Side-chain changes in a nanobody designed against a DUF402 protein

The target was a DUF402 domain-containing protein from Actinomycetes, possibly one domain of a longer chain. The site spanned strands, loops and a helix, with aromatic side chains interspersed among acidic and other polar ones.

Target sequence: MTSDEPVTALPCDERVSILHNGRLRAASIRRGDVVAYDWGFHQDGAEHVQRTFVLLDEGLQVNQPVLFPPEQRGWWYRDLLTLAWDGADRRLLRTQDLWLDVIVGPPDHPYRLLDLDDYADAPADGRLSPDRAAEGLRRMQRFLDRRLNRRHDTTRSRPEFPPPLVEELRTAELPRDRRLLD

Starting nanobody sequence: EVQLVESGGGLVRAGGSLRLSCAASLRIFRSLSSTMGWFRQDPGKEREFVAAINLLFGTTSYPDSVKGRFTISKDNARNAVYLQMNNLKPEDTAVYYCAVGGFMGFEAEDIRYWGQGTQVTVSS

Here is the predicted structure of the unmutated complex.
């Protein structure tokens, strides 16, 4: 990142880079326990940009997929992750998907767990260690209890999801990694 | 181990049709967080995106070069995706590869698993 970037980081923001599934992403920033990053892809003759938010303490990421069909526009997608900081200065975050996903629709729609049966097979298939698989389930239970499993019927609102920092970062400008610019 | 087995390639005259099939393991089809699709490649060139289908929603995507002529579909009972190629042109000649990628984005560098490829040749 250079000092001439047009995006100004807020006082509590830190410049970080993210390496997601082995790919360095174009723009990212850390605010508190959230890292927000943008990544691009080409599909149907158009360029798309997807913003994604890593919840560092929970070991997962969320986004509103730009290619969801119209009926699911604005819905949230949650991925479970492994996370590791590269080096003591915590400037590079390595993440990798763990195949345990949730779709979160509006408050009056049930959330959907995806791929739980495939996750159950992963240790026997050698795709996950038993300890990592067990930790993934513990993180899933904590996420559900914290964000989605409410003591009250919340068909009119979902106050625990998304987190407030994610809402703030949805519209923030992110500093770009100049190494990824054409 | 994940296996992608393509079939249905061959020689066809311009204007003709072919249907490619890609059989995949049950693990791929149980993974609703995956996208399957097709790329093609001429010798000495990079692989070119041809078609994709999201396994959760069934939404499809195509480049302009094939839109309206090619149709991707899935068959959950057979754990397969198909590429119906109509009105074939000589420039469609290539090796066609089945591919599996993540939930969103279907670029060659994001593909997790590739098939071995099947040759399609369109004669004028």

Residues were numbered sequentially along each chain, without an antibody numbering scheme. All structures and effects on binding were computational predictions rather than measurements. Each variant carried two edits to the nanobody and was compared with the baseline, the best design up to that point.

Ser61→Leu with Met104→Leu was predicted to impair binding. No reliable pose emerged. In CDR2, Ser61 had hydrogen-bonded to target Gln43, while CDR3 Met104 had rested against target Trp39, Phe41, Gln50 and Pro65. Leucine lacks serine's hydroxyl and methionine's flexible reach, so either edit could have been responsible.

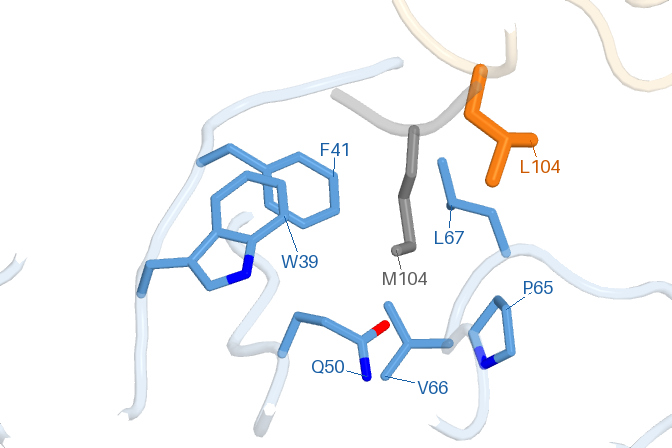
Met104→Leu near target Trp39, Phe41, Gln50 and Pro65, with the old side chain gray, the new one orange and target residues blue. In every panel, a dashed line is a polar contact in that particular model; a bond that most other predictions lack is treated as absent in the text.

Arg30→His with Phe103→Val was computed to be strongly unfavorable. CDR1 Arg30 had formed a salt bridge with target Asp117, and CDR3 Phe103 had lain against target Phe68 and Tyr77. The variant could not be placed confidently, perhaps because valine was too small to span those rings.

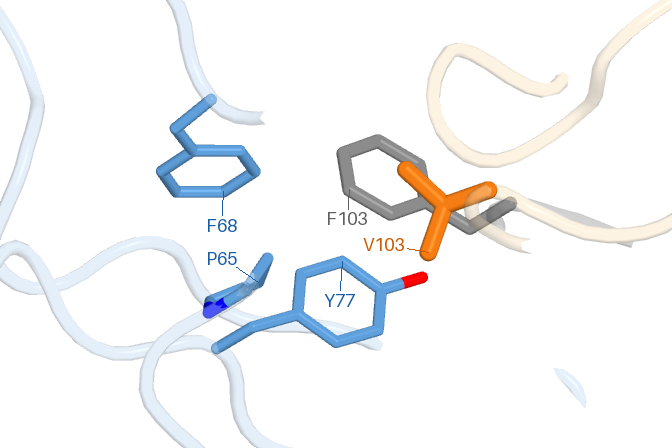
Phe103→Val with target Pro65, Phe68 and Tyr77.

With Ser61→Leu and Phe103→Asp, computed binding went down sharply, and the pose was again uncertain. Leu61 had cost less when paired with Leu104, suggesting that a carboxylate was a particularly poor replacement for the ring beside target Phe68 and Tyr77.

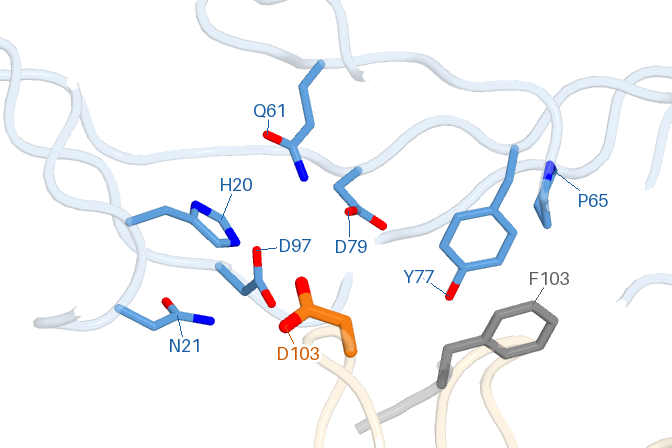
Phe103→Asp overlaid on the baseline pose, with target residues including Pro65, Tyr77 and Asp79.

Thr59→Ala with Glu107→Asp was predicted to be harmful. CDR2 Thr59 had touched target Pro69, and CDR3 Glu107 had hydrogen-bonded to the backbone of target His42. Neither replacement maintained a contact, probably because both were shorter.

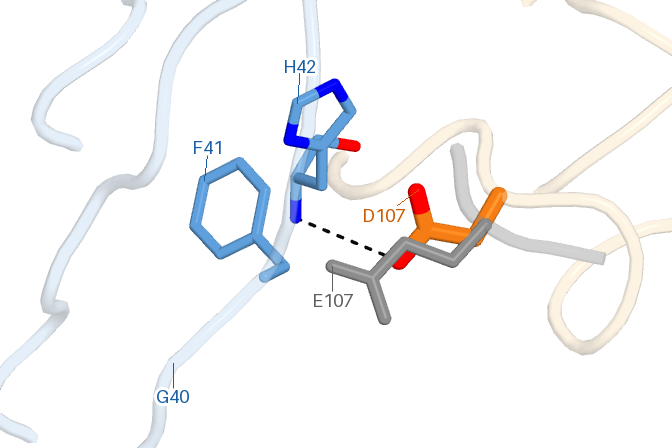
Glu107→Asp with target Gly40, Phe41 and His42.

Leu32→Ile with Ser61→Gly lowered computed binding. In CDR1, isoleucine preserved leucine's packing against target Leu114 and its backbone hydrogen bond to target Asp115. Glycine lost the bond to target Gln43 and only grazed target Asp44, making it the likelier cause.

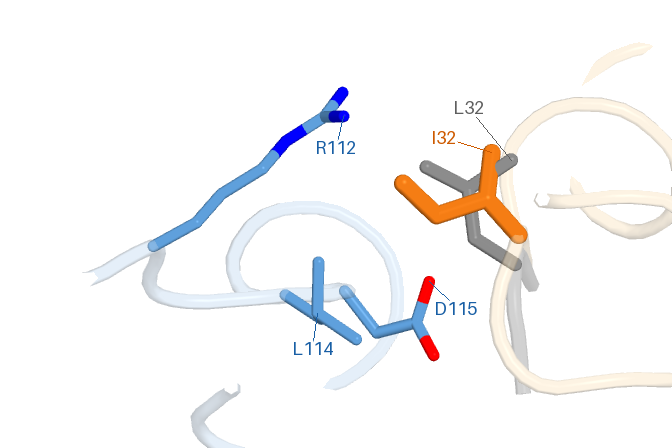
Leu32→Ile with target Arg112, Leu114 and Asp115.

Phe57→Val with Phe103→Ser was predicted to impair binding severely. CDR2 Phe57 had covered target Phe68, Pro69 and Gln72. The edits thus removed both rings that met target Phe68, which may explain why no dependable pose was found.

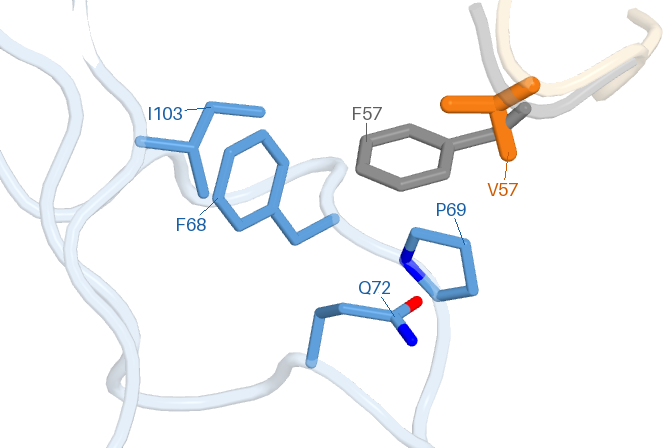
Phe57→Val overlaid on the baseline pose, with target Phe68, Pro69 and Gln72.

Arg30→Asp with Ser31→Trp was computed to be favorable, and this variant became the baseline. Asp30 gave up the salt bridge to target Asp117 and only brushed target Trp99 and Asp115. Trp31 made a backbone hydrogen bond to target Asp115, which serine had scarcely reached. Nanobody Phe29 newly settled against target Trp99, Asp118 and Tyr119, and nanobody Arg27 no longer lay close to the like charge of target Arg127, although nanobody Ser33 lost a bond to target Asp115. The gain may therefore have come from a rearranged CDR1 more than from the new side chains' own contacts.

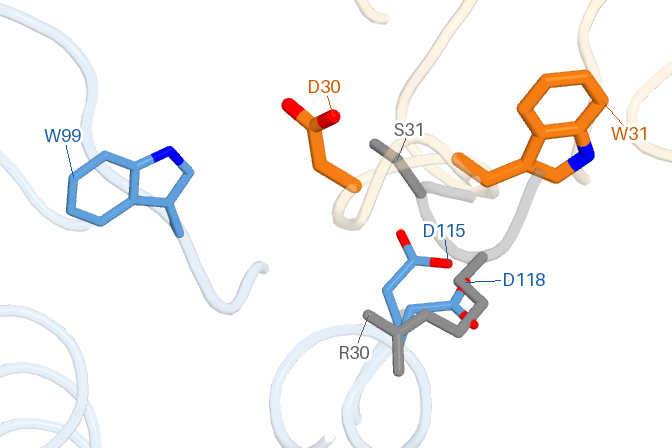
Arg30→Asp and Ser31→Trp with target Trp99, Asp115 and Asp118, the earlier nanobody overlaid on the new pose.

Phe57→Tyr with Gly105→Ser was predicted to improve binding, and both edits were carried forward. Tyrosine kept the ring's contacts and added a hydrogen bond to target Gln72, as its hydroxyl would allow. In CDR3, Ser105 traded glycine's backbone bond to target Gln43 for packing against target Trp39. Nanobody Ser33 regained its bond to target Asp115 and Glu107 reached target Phe41, while Met104 left target Gln50. The edits' contributions could not be separated.

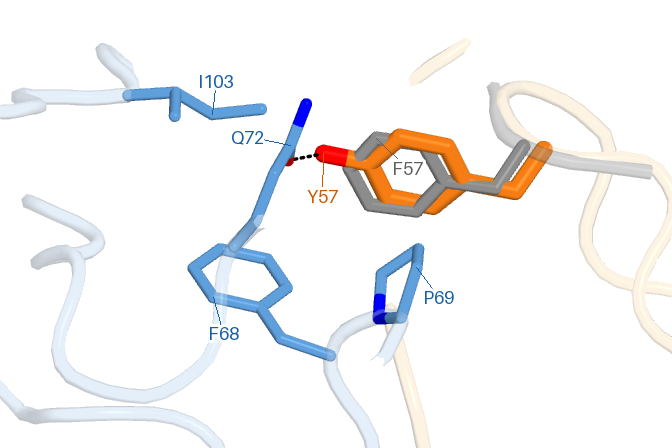
Phe57→Tyr with target Phe68, Pro69 and Gln72.

Trp31→His with Ser33→Ile was computed to be highly unfavorable, and gave no trustworthy pose. Both original residues had made backbone bonds to target Asp115, and Ser33 had also hydrogen-bonded to target Tyr77, Asp101 and Asp115. A bulky, nonpolar isoleucine probably fitted poorly among these polar groups, though His31 may also have unsettled the loop.

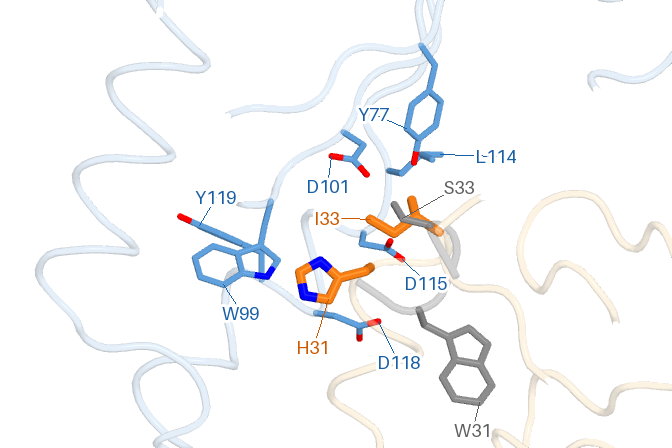
Ser33→Ile and Trp31→His overlaid on the baseline pose, with target Tyr77, Trp99, Asp101 and Asp115.

For Ser61→Asn with Phe103→Tyr, computed binding fell steeply. No confident placement remained. Ser61 had by now been touching target Gln43 and hydrogen-bonding to target Asp44. Both replacements were modest enlargements, so either the amide there or the added hydroxyl near target Phe68 and Tyr77 might have crowded a close fit.

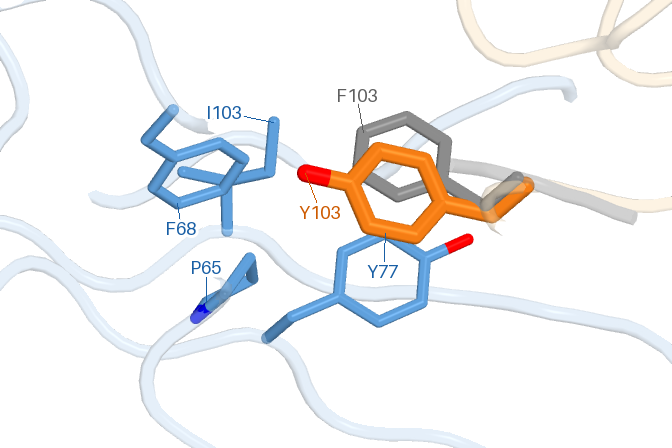
Phe103→Tyr with target Pro65, Phe68 and Tyr77.

Phe29→Asp with Asp110→Lys was predicted to be very harmful, leaving the pose unresolved. Phe29 had nestled among target Trp99, Asp118, Tyr119, Ala122, Arg127 and Leu128, and CDR3 Asp110 had formed a salt bridge with target Arg23. The edits presumably put a charge into a largely nonpolar pocket and turned an attraction into a repulsion.

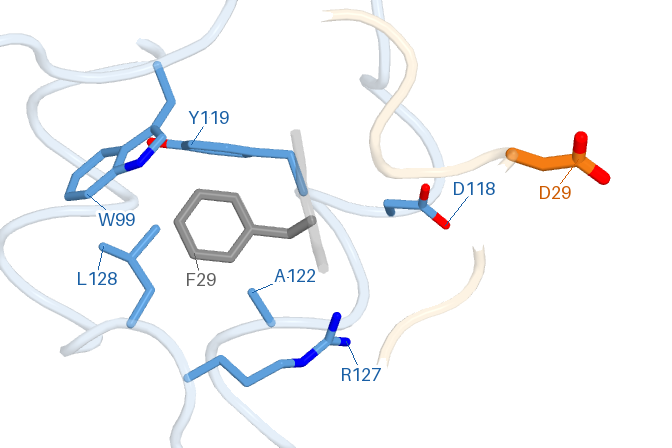
Phe29→Asp overlaid on the baseline pose, with target residues including Trp99, Tyr119 and Leu128.

Leu56→Gln with Ser105→Asn was computed to be unfavorable. In CDR2, Gln56 exchanged leucine's packing on target Leu114 for a hydrogen bond to target Arg112, while Asn105 stayed against target Trp39. The new bond apparently did not repay the lost hydrophobic contact, although a cost from Asn105 could not be excluded.

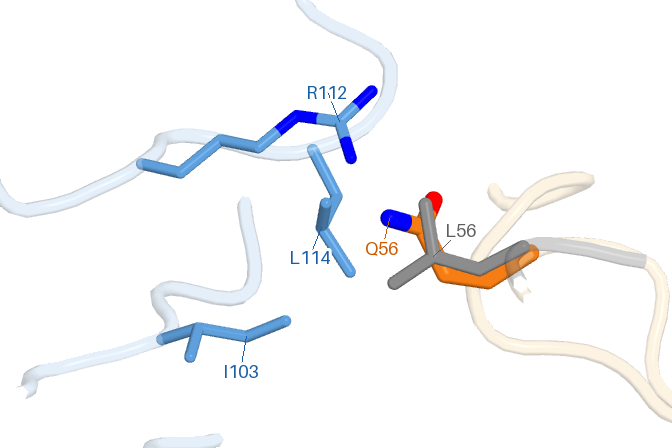
Leu56→Gln with target Ile103, Arg112 and Leu114.

Thr60→Lys with Ser61→Asn was predicted to impair binding greatly. CDR2 Thr60 had made only marginal contact with target Asp44, and offering that acid a positive charge yielded no reliable pose. Asn61 had now appeared in two large losses, which cast suspicion on it and weakened the case against Tyr103.

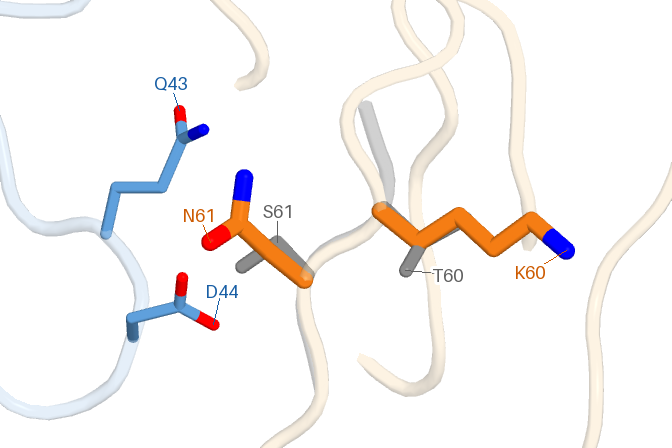
Thr60→Lys and Ser61→Asn overlaid on the baseline pose, with target Gln43 and Asp44.

Phe103→His with Ser105→Ala drove computed binding far down, and the variant had no secure placement. Alanine removed only a hydroxyl near target Trp39. The smaller, more polar histidine ring seemed the likelier problem, given the aromatic partners, target Phe68 and Tyr77.

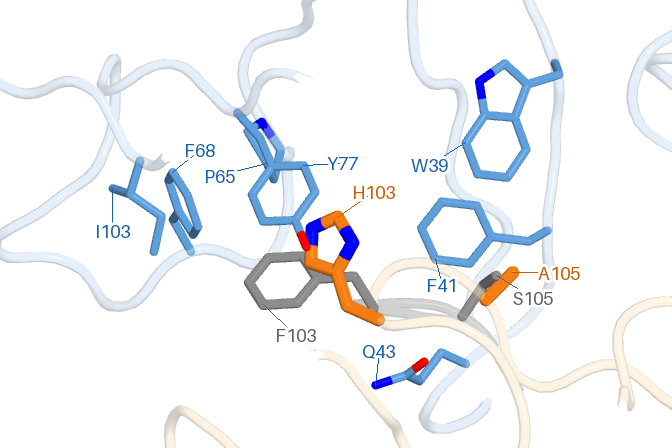
Phe103→His and Ser105→Ala overlaid on the baseline pose, with target Trp39, Phe68 and Tyr77.

Asp30→Thr with Met104→Gln was predicted to be helpful, and became the baseline. Thr30 packed against target Trp99, which aspartate had only skimmed, and removed a negative charge near target Asp115. Met104 had been resting on target Leu67 and Phe68. Glutamine instead lay against target Phe41 and Pro65 and hydrogen-bonded to target Gln50 and the backbone of target Val66 and Leu67. Its amide plausibly satisfied polar groups that methionine could not, although neither edit was tested alone. Nanobody Ser33 meanwhile exchanged its side-chain hydrogen bonds for packing on target Asp101.

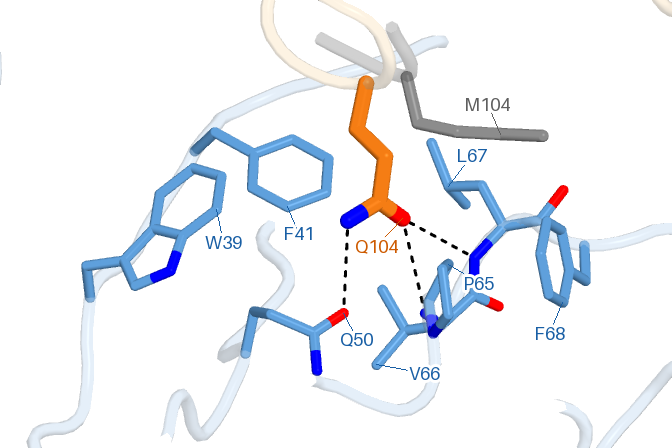
Met104→Gln with target Phe41, Gln50, Pro65, Val66 and Leu67.

Leu32→Gly with Tyr57→Arg was computed to be strongly unfavorable. The pose became uncertain. Glycine removed the side chain that lay against target Asp115 and may have loosened CDR1, while arginine replaced the ring over target Phe68, Pro69 and Gln72 with a flexible, charged chain.

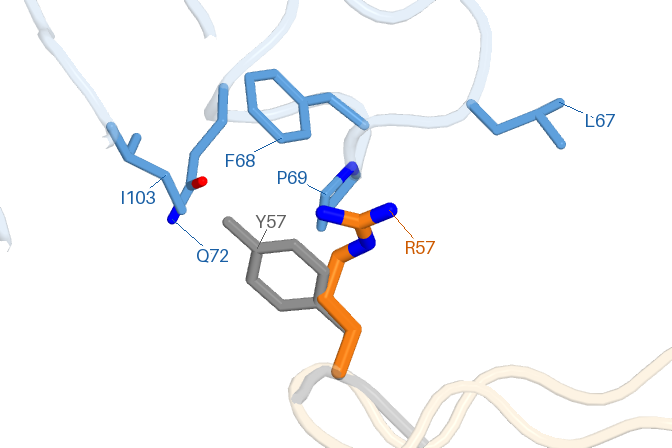
Tyr57→Arg overlaid on the baseline pose, with target Phe68, Pro69 and Gln72.

Leu32→Tyr with Phe103→Leu was predicted to be very harmful. Tyr32 kept the backbone bond to target Asp115 but not the packing, and Leu103 touched target Tyr77 without reaching target Pro65 or Phe68. Nanobody Phe29 lost target Leu128, and Trp31 lost its bond to target Asp115. New hydrogen bonds from nanobody Thr30, Ser33 and Gln104 evidently did not compensate, suggesting that close packing mattered more.

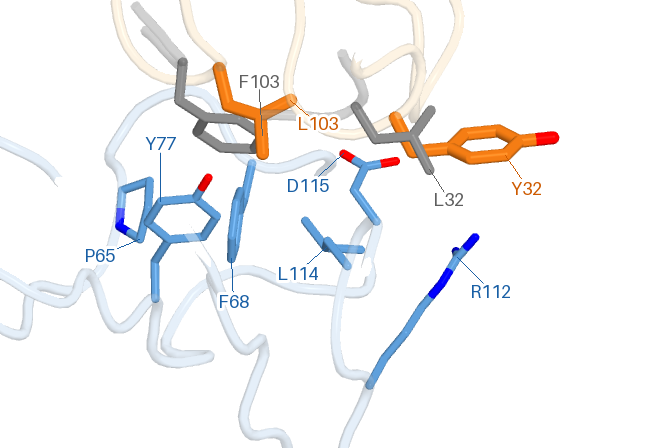
Phe103→Leu and Leu32→Tyr with target Pro65, Phe68, Tyr77, Leu114 and Asp115.

The best design overall differed from the start by Arg30→Thr, Ser31→Trp, Phe57→Tyr, Met104→Gln and Gly105→Ser. Its predicted binding was much better, and its interface was modelled with confidence.

Final nanobody sequence: EVQLVESGGGLVRAGGSLRLSCAASLRIFTWLSSTMGWFRQDPGKEREFVAAINLLYGTTSYPDSVKGRFTISKDNARNAVYLQMNNLKPEDTAVYYCAVGGFQSFEAEDIRYWGQGTQVTVSS

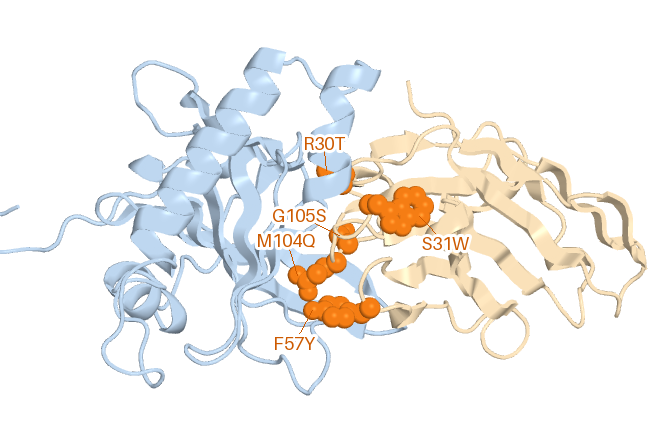
The final complex, with the target pale blue, the nanobody pale orange and side chains that differ from the start as orange spheres.

Because edits came in pairs, the preferences at single positions remained inferences. The predictions favored three aromatic anchors on the nanobody: Phe29 in the pocket around target Trp99 and Tyr119, Tyr57 over target Phe68 and Pro69 with a bond to target Gln72, and Phe103 against target Pro65, Phe68 and Tyr77. They also favored CDR1 backbone bonds from positions 31 to 33 to target Asp115, a neutral Thr30 beside target Trp99, and leucines at 32 and 56. Elsewhere they favored polar side chains of the right length: serines at 33, 61 and 105, Gln104 reaching target Gln50 and the nearby backbone, and acidic Glu107 and Asp110 facing target Arg23. The changes to avoid, on these predictions, were any tested replacement of Phe103 or Ser61, loss of the ring at 29 or 57, a bulky nonpolar group at 33, a shorter acid at 107 and a positive charge at 110.